The starting design was a 94-residue minibinder that lay against the toxin HigB-2 with two helices.

Target sequence: MHREFIYTPTFDKRWERLKLSDTDLRELEQLLLEDPERGDTETGTGGIKKMRFAPSRSNQGKSGSYRVVYLNIPVTDRTICILIFTKSEQASLSKEEKNELKKLSIQLKQLYGQQ

Starting binder: NLKEIKKKKKKLSKKFQSLAIDMRLIEILFQLVQRAIEKKEKKGDKNGGGDKEELEELKKQLKYYKKEYKELSKEYYEVVDELEEVEEEEEEEQ

The predicted pose of the binder on its target:
């Protein structure tokens, strides 16, 4: 089973700033390969999903769980990892932010979803 | 030569769209952190255990997002300028 993962530059920069590793990224990818529908769909966002992610190798003690925002494009078997944030950043999205994510989902599908 | 100009235009247009998306993503992250800070400051964090550290970390994240947005904005307008140049080249070749 094959699935292509695409990462927004914002996701990549946050990953690096959170000091998450390539090994941690492979764990995230494996979770999404096992079940791309794992996360909860954020209502009103055009299919954007949010999942909890806790890398198994954390030995720093301050590593909390993370939230990963992603979008599946089933036609091309692609998953776009859009954002990552920490539990302390509070995962509650406002109605305005959900509307922006809906517009972004259309743009992301256009940018990465063509055949 | 027109074919090469259109290829360059397509590549720049894709970069333009990606930058616009990332600026919006940074705005969302900024709003999330700002609200998290407001909640922690609104009602005193009487519980010990790191609420002060968490608040300080959130404020650092806010500064980081402001810096990242400025950097993205600079790249965005550089790409806008490049697209204008390519569009002029395209018109001259047509």
């Amino acid at each position: 089973m094959h699935r292509e993962f695409i990462y927004t530059p914002t996701f990549d920069k946050r990953w690096e700033r959170l000091k998450l590793s390539d090994t941690d990224l492979r764990e995230l990818e494996q979770l999404l390969l096992e079940d791309p529908e794992r996360g909860d769909t954020e209502t009103g966002t055009g299919g954007i999903k949010k999942m909890r992610f806790a890398p198994s190798r954390s030995n720093q003690g301050k590593s909390g769980s993370y939230r990963v925002v992603y979008l599946n494009i089933p036609v091309t078997d692609r998953t776009i990892c859009i954002l990552i944030f920490t539990k302390s950043e509070q995962a509650s999205l406002s109605k305005e932010e959900k509307n922006e994510l809906k517009k972004l989902s259309i743009q992301l599908k256009q940018l990465y979803g063509q055949q | 030569n027109l074919k090469e100009i259109k290829k360059k235009k397509k590549k720049l247009s894709k970069k333009f769209q990606s930058l616009a998306i990332d600026m919006r993503l940074i705005e969302i992250l900024f709003q999330l952190v700002q609200r998290a800070i407001e909640k922690k400051e609104k009602k005193g964090d009487k519980n010990g255990g790191g609420d002060k550290e968490e608040l300080e970390e959130l404020k650092k994240q806010l500064k980081y997002y402001k810096k990242e947005y400025k950097e993205l904005s600079k790249e965005y307008y550089e790409v806008v300028d490049e697209l204008e140049e390519v569009e002029e080249e395209e018109e001259e070749e047509q």

The structures and binding effects described here were all computed, and only experiments could confirm them.

Helix 1 supplied the hydrophobic core. Its Ile21 sat against target Leu104, Gln107 and Leu108, Leu25 reached target Ile82 and Leu83, and Ile28, Leu29 and Leu32 continued the stripe. Around these, binder Asp22 hydrogen-bonded to target Thr10, while binder Arg24 and Arg35 paired with target Glu100 and Glu97. Helix 2 covered more polar ground, from binder Glu54 on target Ser88 to binder Tyr64, Tyr65 and Glu68 on the target's basic patch of Lys13, Arg14 and Arg17.

## Trial 1

The model's output for Ile21 to Val, Asp22 to Phe, Leu29 to Trp and Arg35 to Asn was greatly impaired binding. Phe22 could not keep the hydrogen bonds to target Thr10, and the short Asn35 lost the salt bridge to target Glu97. Val21 kept its partners and Trp29 also reached target Val69, but the binder shifted, probably in part because two polar anchors had gone.

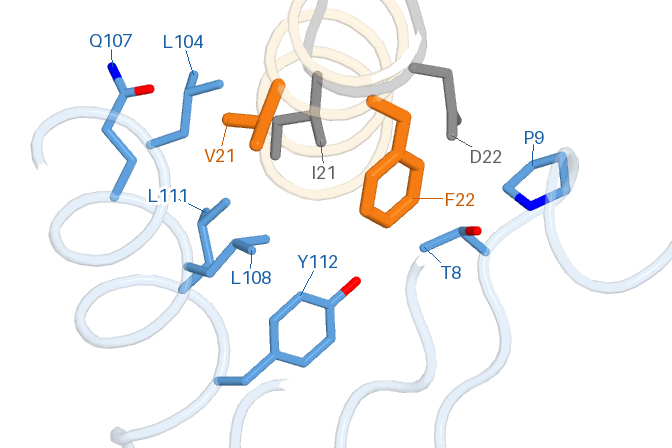
Ile21 to Val and Asp22 to Phe, with old side chains gray, new ones orange, and target residues including Pro9 and Leu104 blue. In every panel, a dashed line is a polar contact in that particular model; the text follows the consensus of the predictions, so the two can differ.

## Trial 2

Relative to the running best, Lys14 to Pro, Asp22 to Asn and Leu25 to Lys weakened the predicted association. The binder docked differently, with Pro14 and Asn22 making no lasting contact and Lys25 pairing with target Glu96. The cost of burying a charge may have driven position 25 off its hydrophobic site, and proline may have disturbed helix 1.

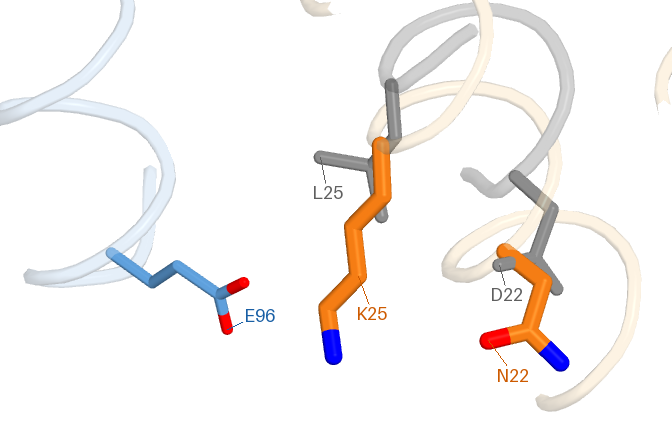
Leu25 to Lys and Asp22 to Asn with target Glu96, the old binder overlaid on the new pose.

## Trial 3

I'd call Ile28 to Leu, Glu54 to Asn and Tyr65 to Pro a loser for predicted binding. Leu28 kept its neighbours and added target Leu83, but Asn54 let go of target Ser88, and Pro65 lost both the packing and the hydrogen bond to target Arg14. A proline within helix 2 was my main suspect.

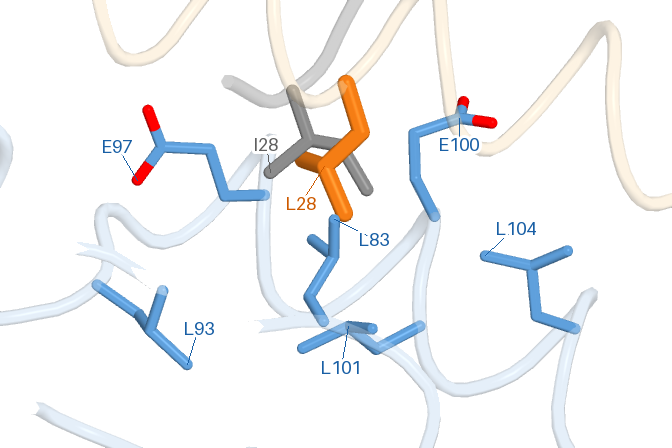
Ile28 to Leu with target Leu83, Glu97 and Leu101.

## Trial 4

For Leu25 to Arg, Leu32 to Ala, Leu58 to Tyr and Glu68 to Leu, the computed verdict was a severely impaired binder. It could not be placed reliably, so only the old contacts offered clues. Arginine put charge into the hydrophobic stripe, alanine shortened the side chain that had met target Phe85 and Leu93, and Leu68 could not form a salt bridge with target Lys13.

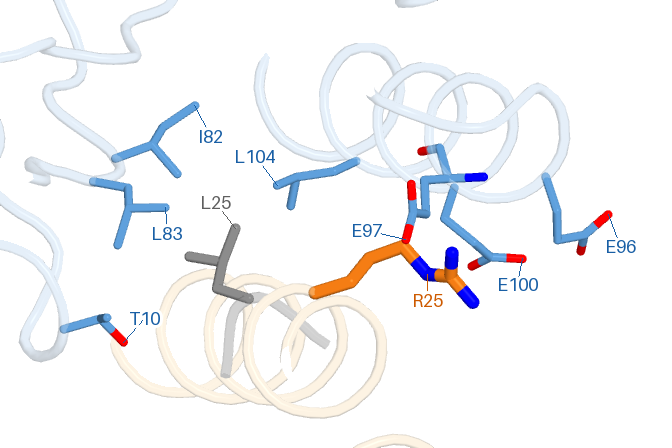
Leu25 to Arg with target Ile82, Leu83 and Leu104.

## Trial 5

Modelling Leu25 to Glu, Ile28 to Phe and Leu72 to Met gave impaired binding. Glu25 kept the leucine's neighbours and hydrogen-bonded to target Thr8, Phe28 added target Leu83, and Met72 only grazed the surface. The contacts alone did not explain the loss, though stripping water from a carboxylate at position 25 was probably costly.

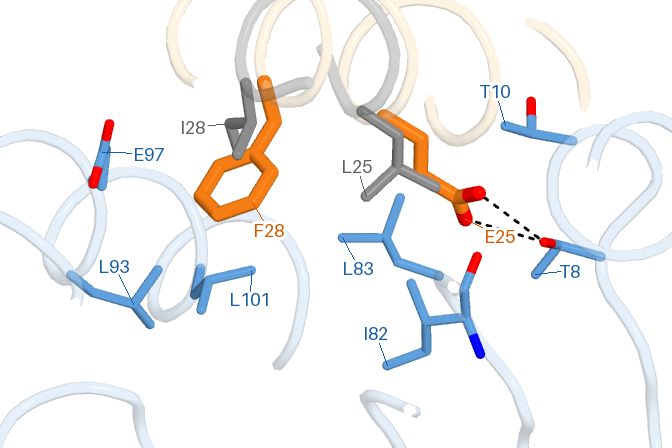
Leu25 to Glu and Ile28 to Phe with target Thr8, Leu83 and Leu101.

## Trial 6

Against the running best, Ile21 to Leu, Leu29 to Val, Arg35 to Tyr and Glu68 to Tyr greatly weakened the modelled association. No dependable arrangement emerged. The tyrosines removed the charges that had paired with target Glu97 and Lys13, and the other swaps reshaped the hydrophobic stripe; either could have mattered.

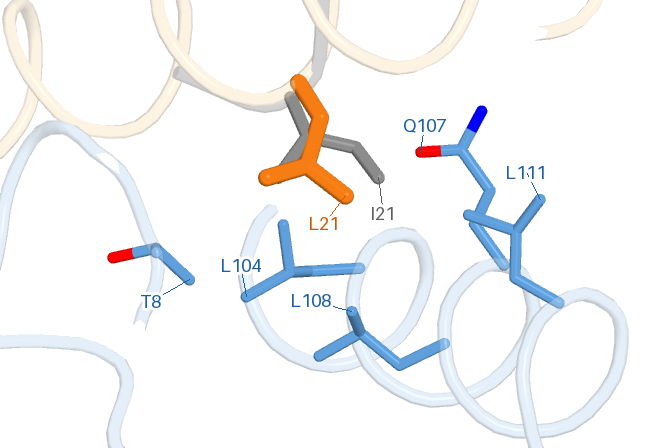
Ile21 to Leu with target Leu104, Gln107 and Leu108.

## Trial 7

I'd call Asp22 to Glu, Gln61 to Asn and Glu68 to Asp a winner for predicted binding. Glu22 preserved the hydrogen bonds to target Thr10. On helix 2, Asn61 turned a glancing contact into a hydrogen bond with target Glu89, and Asp68 formed salt bridges with target Arg17 as well as Lys13. Each swap kept its chemistry and changed its reach, which perhaps improved the polar fit. All three were carried forward.

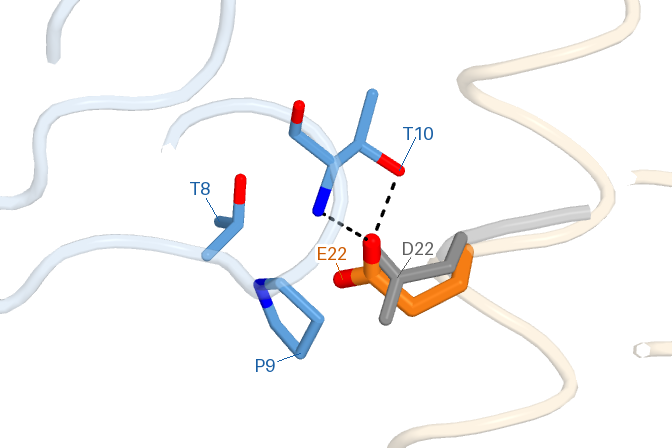
Asp22 to Glu with target Thr8, Pro9 and Thr10.

## Trial 8

For Arg24 to Trp, Ile26 to Met, Leu29 to Gln and Glu54 to Pro, the predicted verdict was a much poorer binder. Trp24 lay against target Lys103, Leu104 and Gln107 but gave up the salt bridge to target Glu100. Gln29 lost target Phe85, Pro54 lost target Ser88, and position 26 remained marginal. The new aromatic packing apparently could not cover those losses.

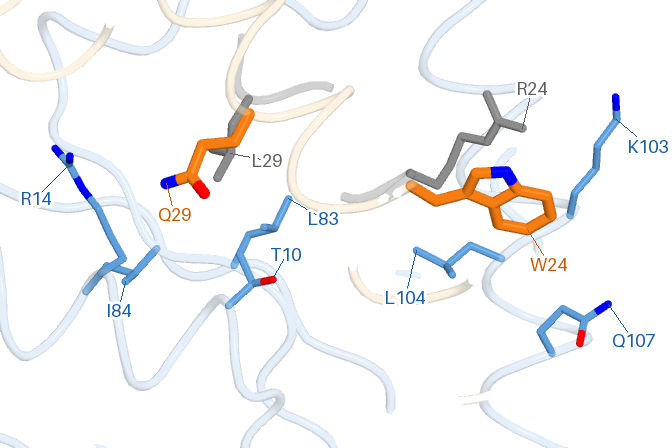
Arg24 to Trp and Leu29 to Gln with target Leu83, Lys103 and Leu104.

## Trial 9

The model's output for Glu22 to Gln, Ile28 to Arg, Val33 to Arg and Tyr64 to Lys was impaired binding. The new basic side chains paired with target Glu100, Glu97 and Glu89, respectively. However, the binder shifted, Gln22 lost the bond to the backbone of target Thr10, and binder Ile21 left target Leu104 and Leu108. The salt bridges seemed to come at the core's expense.

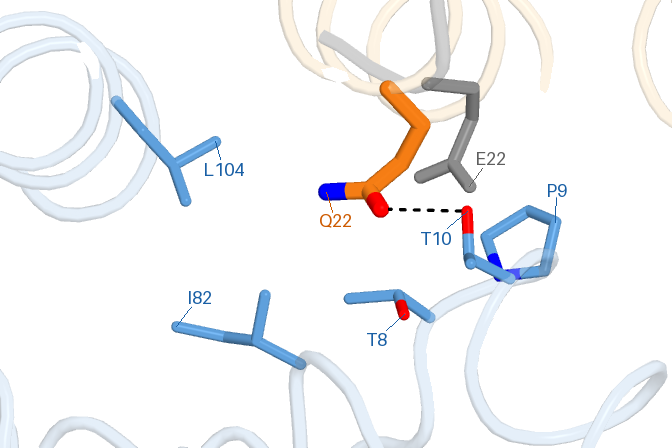
Glu22 to Gln with target Thr8, Pro9 and Thr10.

## Trial 10

Relative to the running best, Arg35 to Ile, Glu57 to Gln, Tyr65 to Phe and Asp68 to Gln weakened the computed association. Ile35 traded polar bonds with target Ser92 and Glu97 for contact with target Ala91. Phe65 lacked the hydroxyl for bonding to target Arg14, Gln68 lost the salt bridges to the basic patch, and position 57 stayed unengaged. Lost polar pairing was the likely cause.

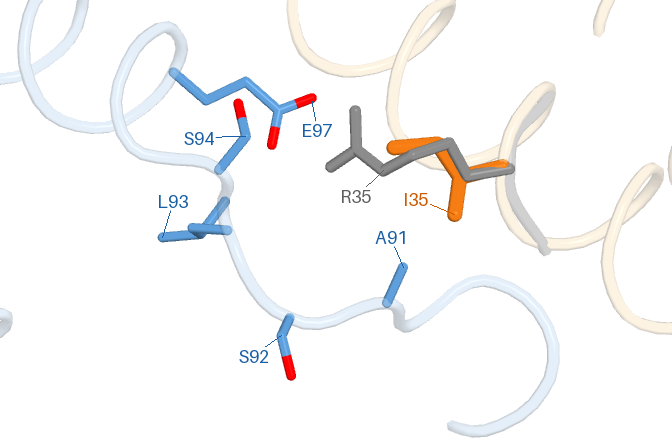
Arg35 to Ile with target Ala91, Ser92 and Glu97.

## Trial 11

I'd call Glu22 to His, Leu25 to Ile, Leu29 to Pro and Arg35 to Glu a heavy loser for predicted binding. The binder's placement was too uncertain to read contacts from. Proline probably distorted helix 1 where it had met target Leu83 and Phe85, and Glu35 would have faced a like charge in target Glu97.

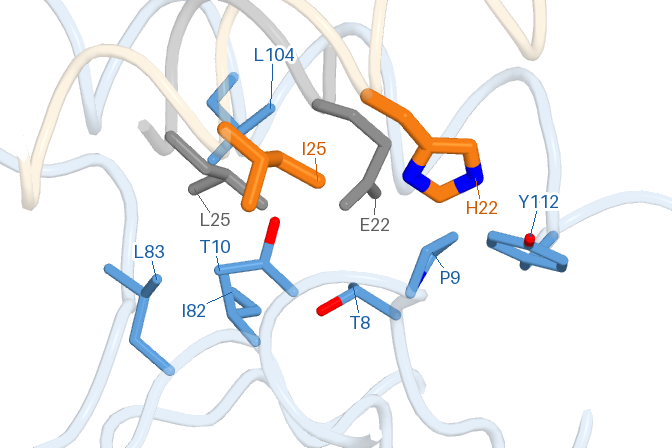
Leu25 to Ile and Glu22 to His with target Thr10, Ile82 and Leu83.

## Trial 12

For Ile21 to Tyr, Glu22 to Lys and Glu57 to Gln, the computed verdict was a badly impaired binder, with no trustworthy docking. Glu57 had made no lasting contact, so I suspected helix 1. Tyrosine may have crowded target Leu104 and Leu108, and lysine could not accept hydrogen bonds from target Thr10.

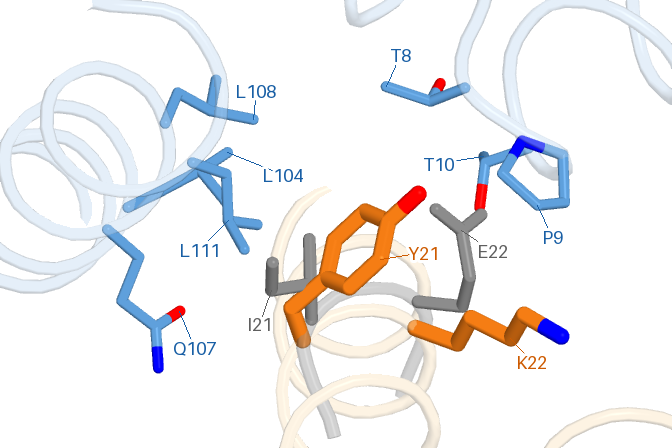
Ile21 to Tyr and Glu22 to Lys with target Thr10, Leu104 and Leu108.

## Trial 13

Modelling Arg35 to Lys, Ala36 to Leu, Tyr64 to Asn and Leu72 to Phe gave improved binding. Lys35 lost the bond to the backbone of target Ser92 but kept the salt bridge to target Glu97, and Asn64 still rested on target Arg17. The larger Leu36 covered target Gln90 as well as Glu89, while Phe72 reached target Pro9 and Lys13 from a previously idle position. Binder Glu57 also gained a hydrogen bond to target Thr86. Added packing at both ends of the interface plausibly outweighed some lost by binder Ile21 and Leu25, although no swap was tested alone. All four joined the running best.

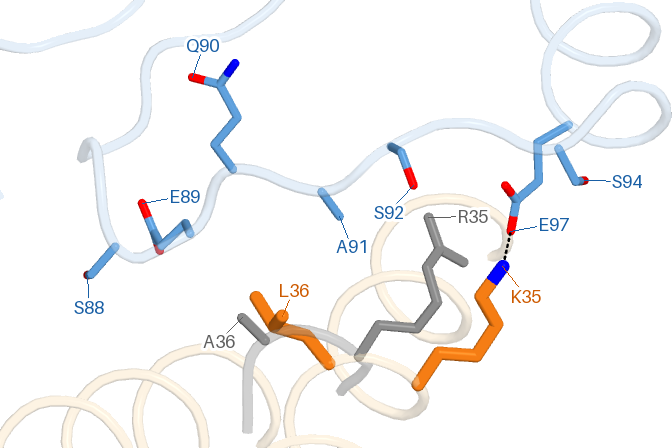
Arg35 to Lys and Ala36 to Leu with target Glu89, Gln90 and Glu97.

## Trial 14

Relative to the running best, Glu22 to Asp, Leu32 to Ile and Lys67 to Ser left the predicted association about the same. Asp22 held target Thr10, and Ile32 kept target Leu93 and Glu97. Ser67 removed a positive charge near target Arg17, with no evident net benefit. The swaps were not kept.

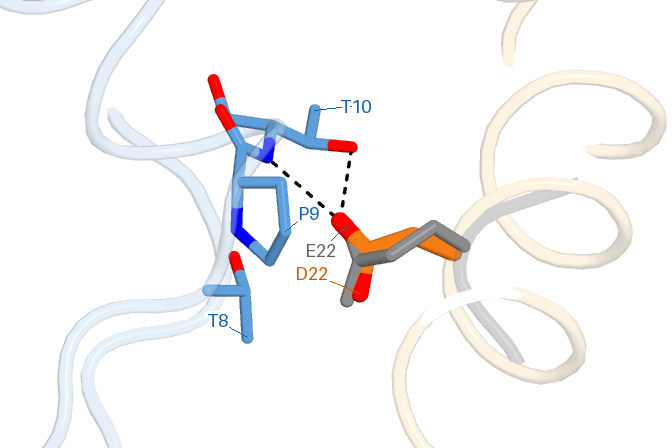
Glu22 to Asp with target Thr8, Pro9 and Thr10.

## Trial 15

I'd call Ile21 to Met, Glu54 to Ser and Asn61 to Glu a loser for predicted binding by a wide margin. Met21 reached target Leu111, but binder Arg24 and Leu25 came off target Leu104, and Ser54 only brushed target Ser88. Asn61 had hydrogen-bonded to both Arg14 and Glu89 of the target. Glu61 paired with the arginine but sat near the glutamate, suggesting that a neutral amide better suited a spot between opposite charges.

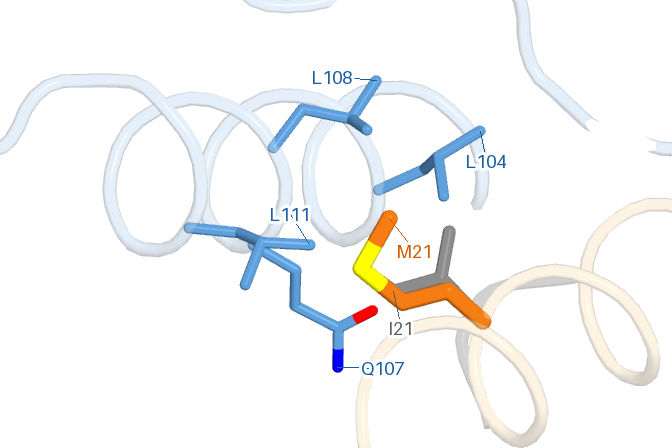
Ile21 to Met with target Gln107, Leu108 and Leu111.

## Trial 16

For Leu25 to Phe, Glu54 to Arg and Asp68 to Tyr, the modelled verdict was a far weaker binder. Phe25 exchanged target Thr10 for Leu101, Arg54 stayed on target Ser88, and Tyr68 lost the salt bridge to target Arg17. Binder Glu57 also lost target Thr86. Extra bulk in the core and fewer acids on helix 2 may both have hurt.

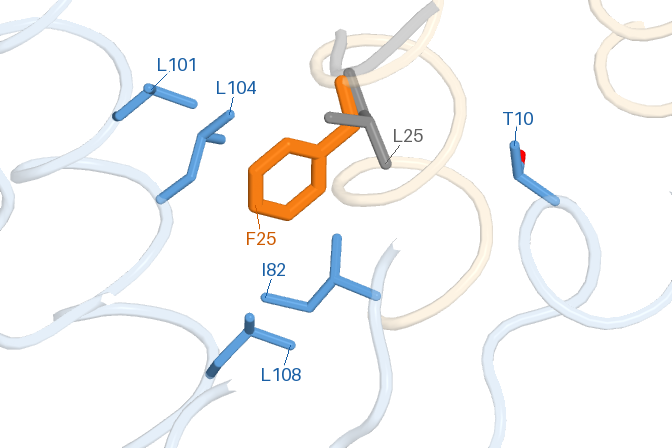
Leu25 to Phe with target Ile82, Leu101 and Leu104.

## Trial 17

The model's output for Glu22 to Asp, Lys35 to Ala, Leu36 to Glu and Asp68 to Leu was greatly impaired binding. Asp22 still held target Thr10 and had been tolerated before, so the other swaps were likelier causes. Ala35 and Leu68 lost the salt bridges to target Glu97 and Arg17, and Glu36 no longer touched target Glu89.

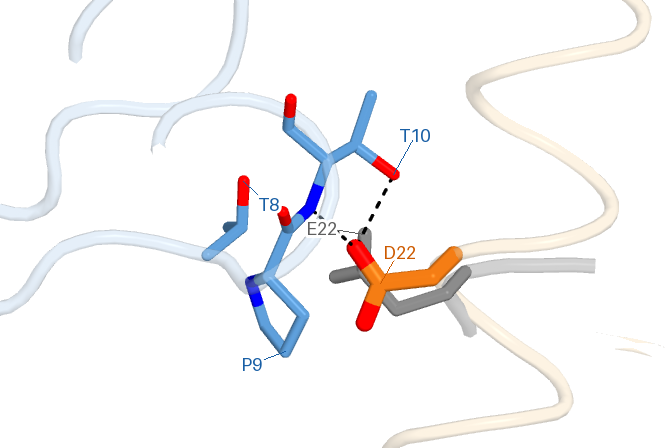
Glu22 to Asp beside target Thr8, Pro9 and Thr10.

## Trial 18

Against the running best, Lys40 to Arg, Glu54 to Pro and Tyr65 to Phe weakened the predicted association. Position 40 had been peripheral, and Phe65 still lay on target Arg14. Pro54 left target Ser88, and nearby binder Glu57 lost its hydrogen bonds to target Thr86 and Ser88, consistent with proline disturbing that stretch of helix 2.

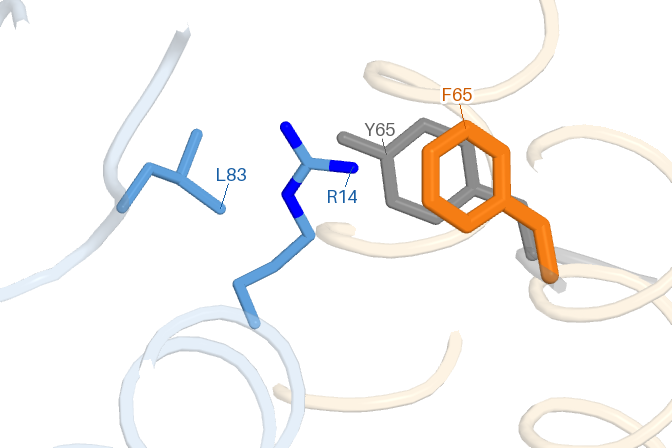
Tyr65 to Phe with target Arg14 and Leu83.

## What the target wanted

The best design came from trial 13 and was predicted to bind far better than the start. It carried Glu22, Asn61 and Asp68 from trial 7, plus Lys35, Leu36, Asn64 and Phe72.

Final binder: NLKEIKKKKKKLSKKFQSLAIEMRLIEILFQLVQKLIEKKEKKGDKNGGGDKEELEELKKNLKNYKKDYKEFSKEYYEVVDELEEVEEEEEEEQ

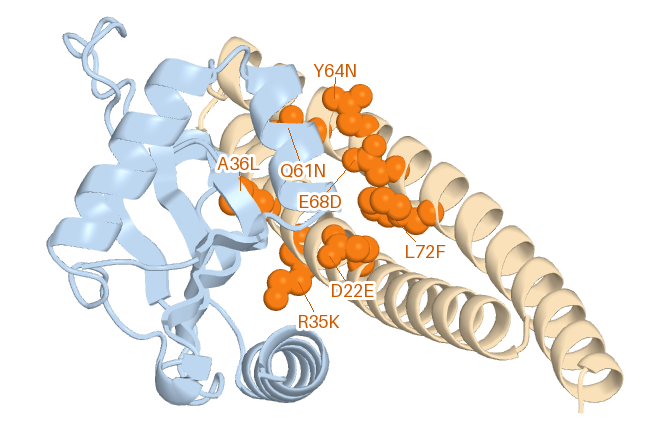
The final complex, with the target pale blue, the binder pale orange and side chains that differ from the start as orange spheres.

On helix 1, the predictions favored medium-sized aliphatic side chains at binder positions 21, 25, 28, 29 and 32, facing target Ile82, Leu83, Leu93, Leu104 and Leu108. Around that stripe they favored Asp or Glu at 22 for target Thr10, Arg at 24 for target Glu100, and Lys or Arg at 35 for target Glu97.

On helix 2, they favored Glu54 and Glu57 by target Ser88, a small amide at 61 between target Arg14 and Glu89, and an acid at 68 for the basic patch. Larger hydrophobic residues at binder positions 36 and 72 accompanied a gain at the edges.

The predictions went against designs with proline in either helix, charged or aromatic residues in the aliphatic stripe, or lost charges at binder positions 22, 24, 35 and 68. Because the swaps always came in groups, each of these preferences remained an inference.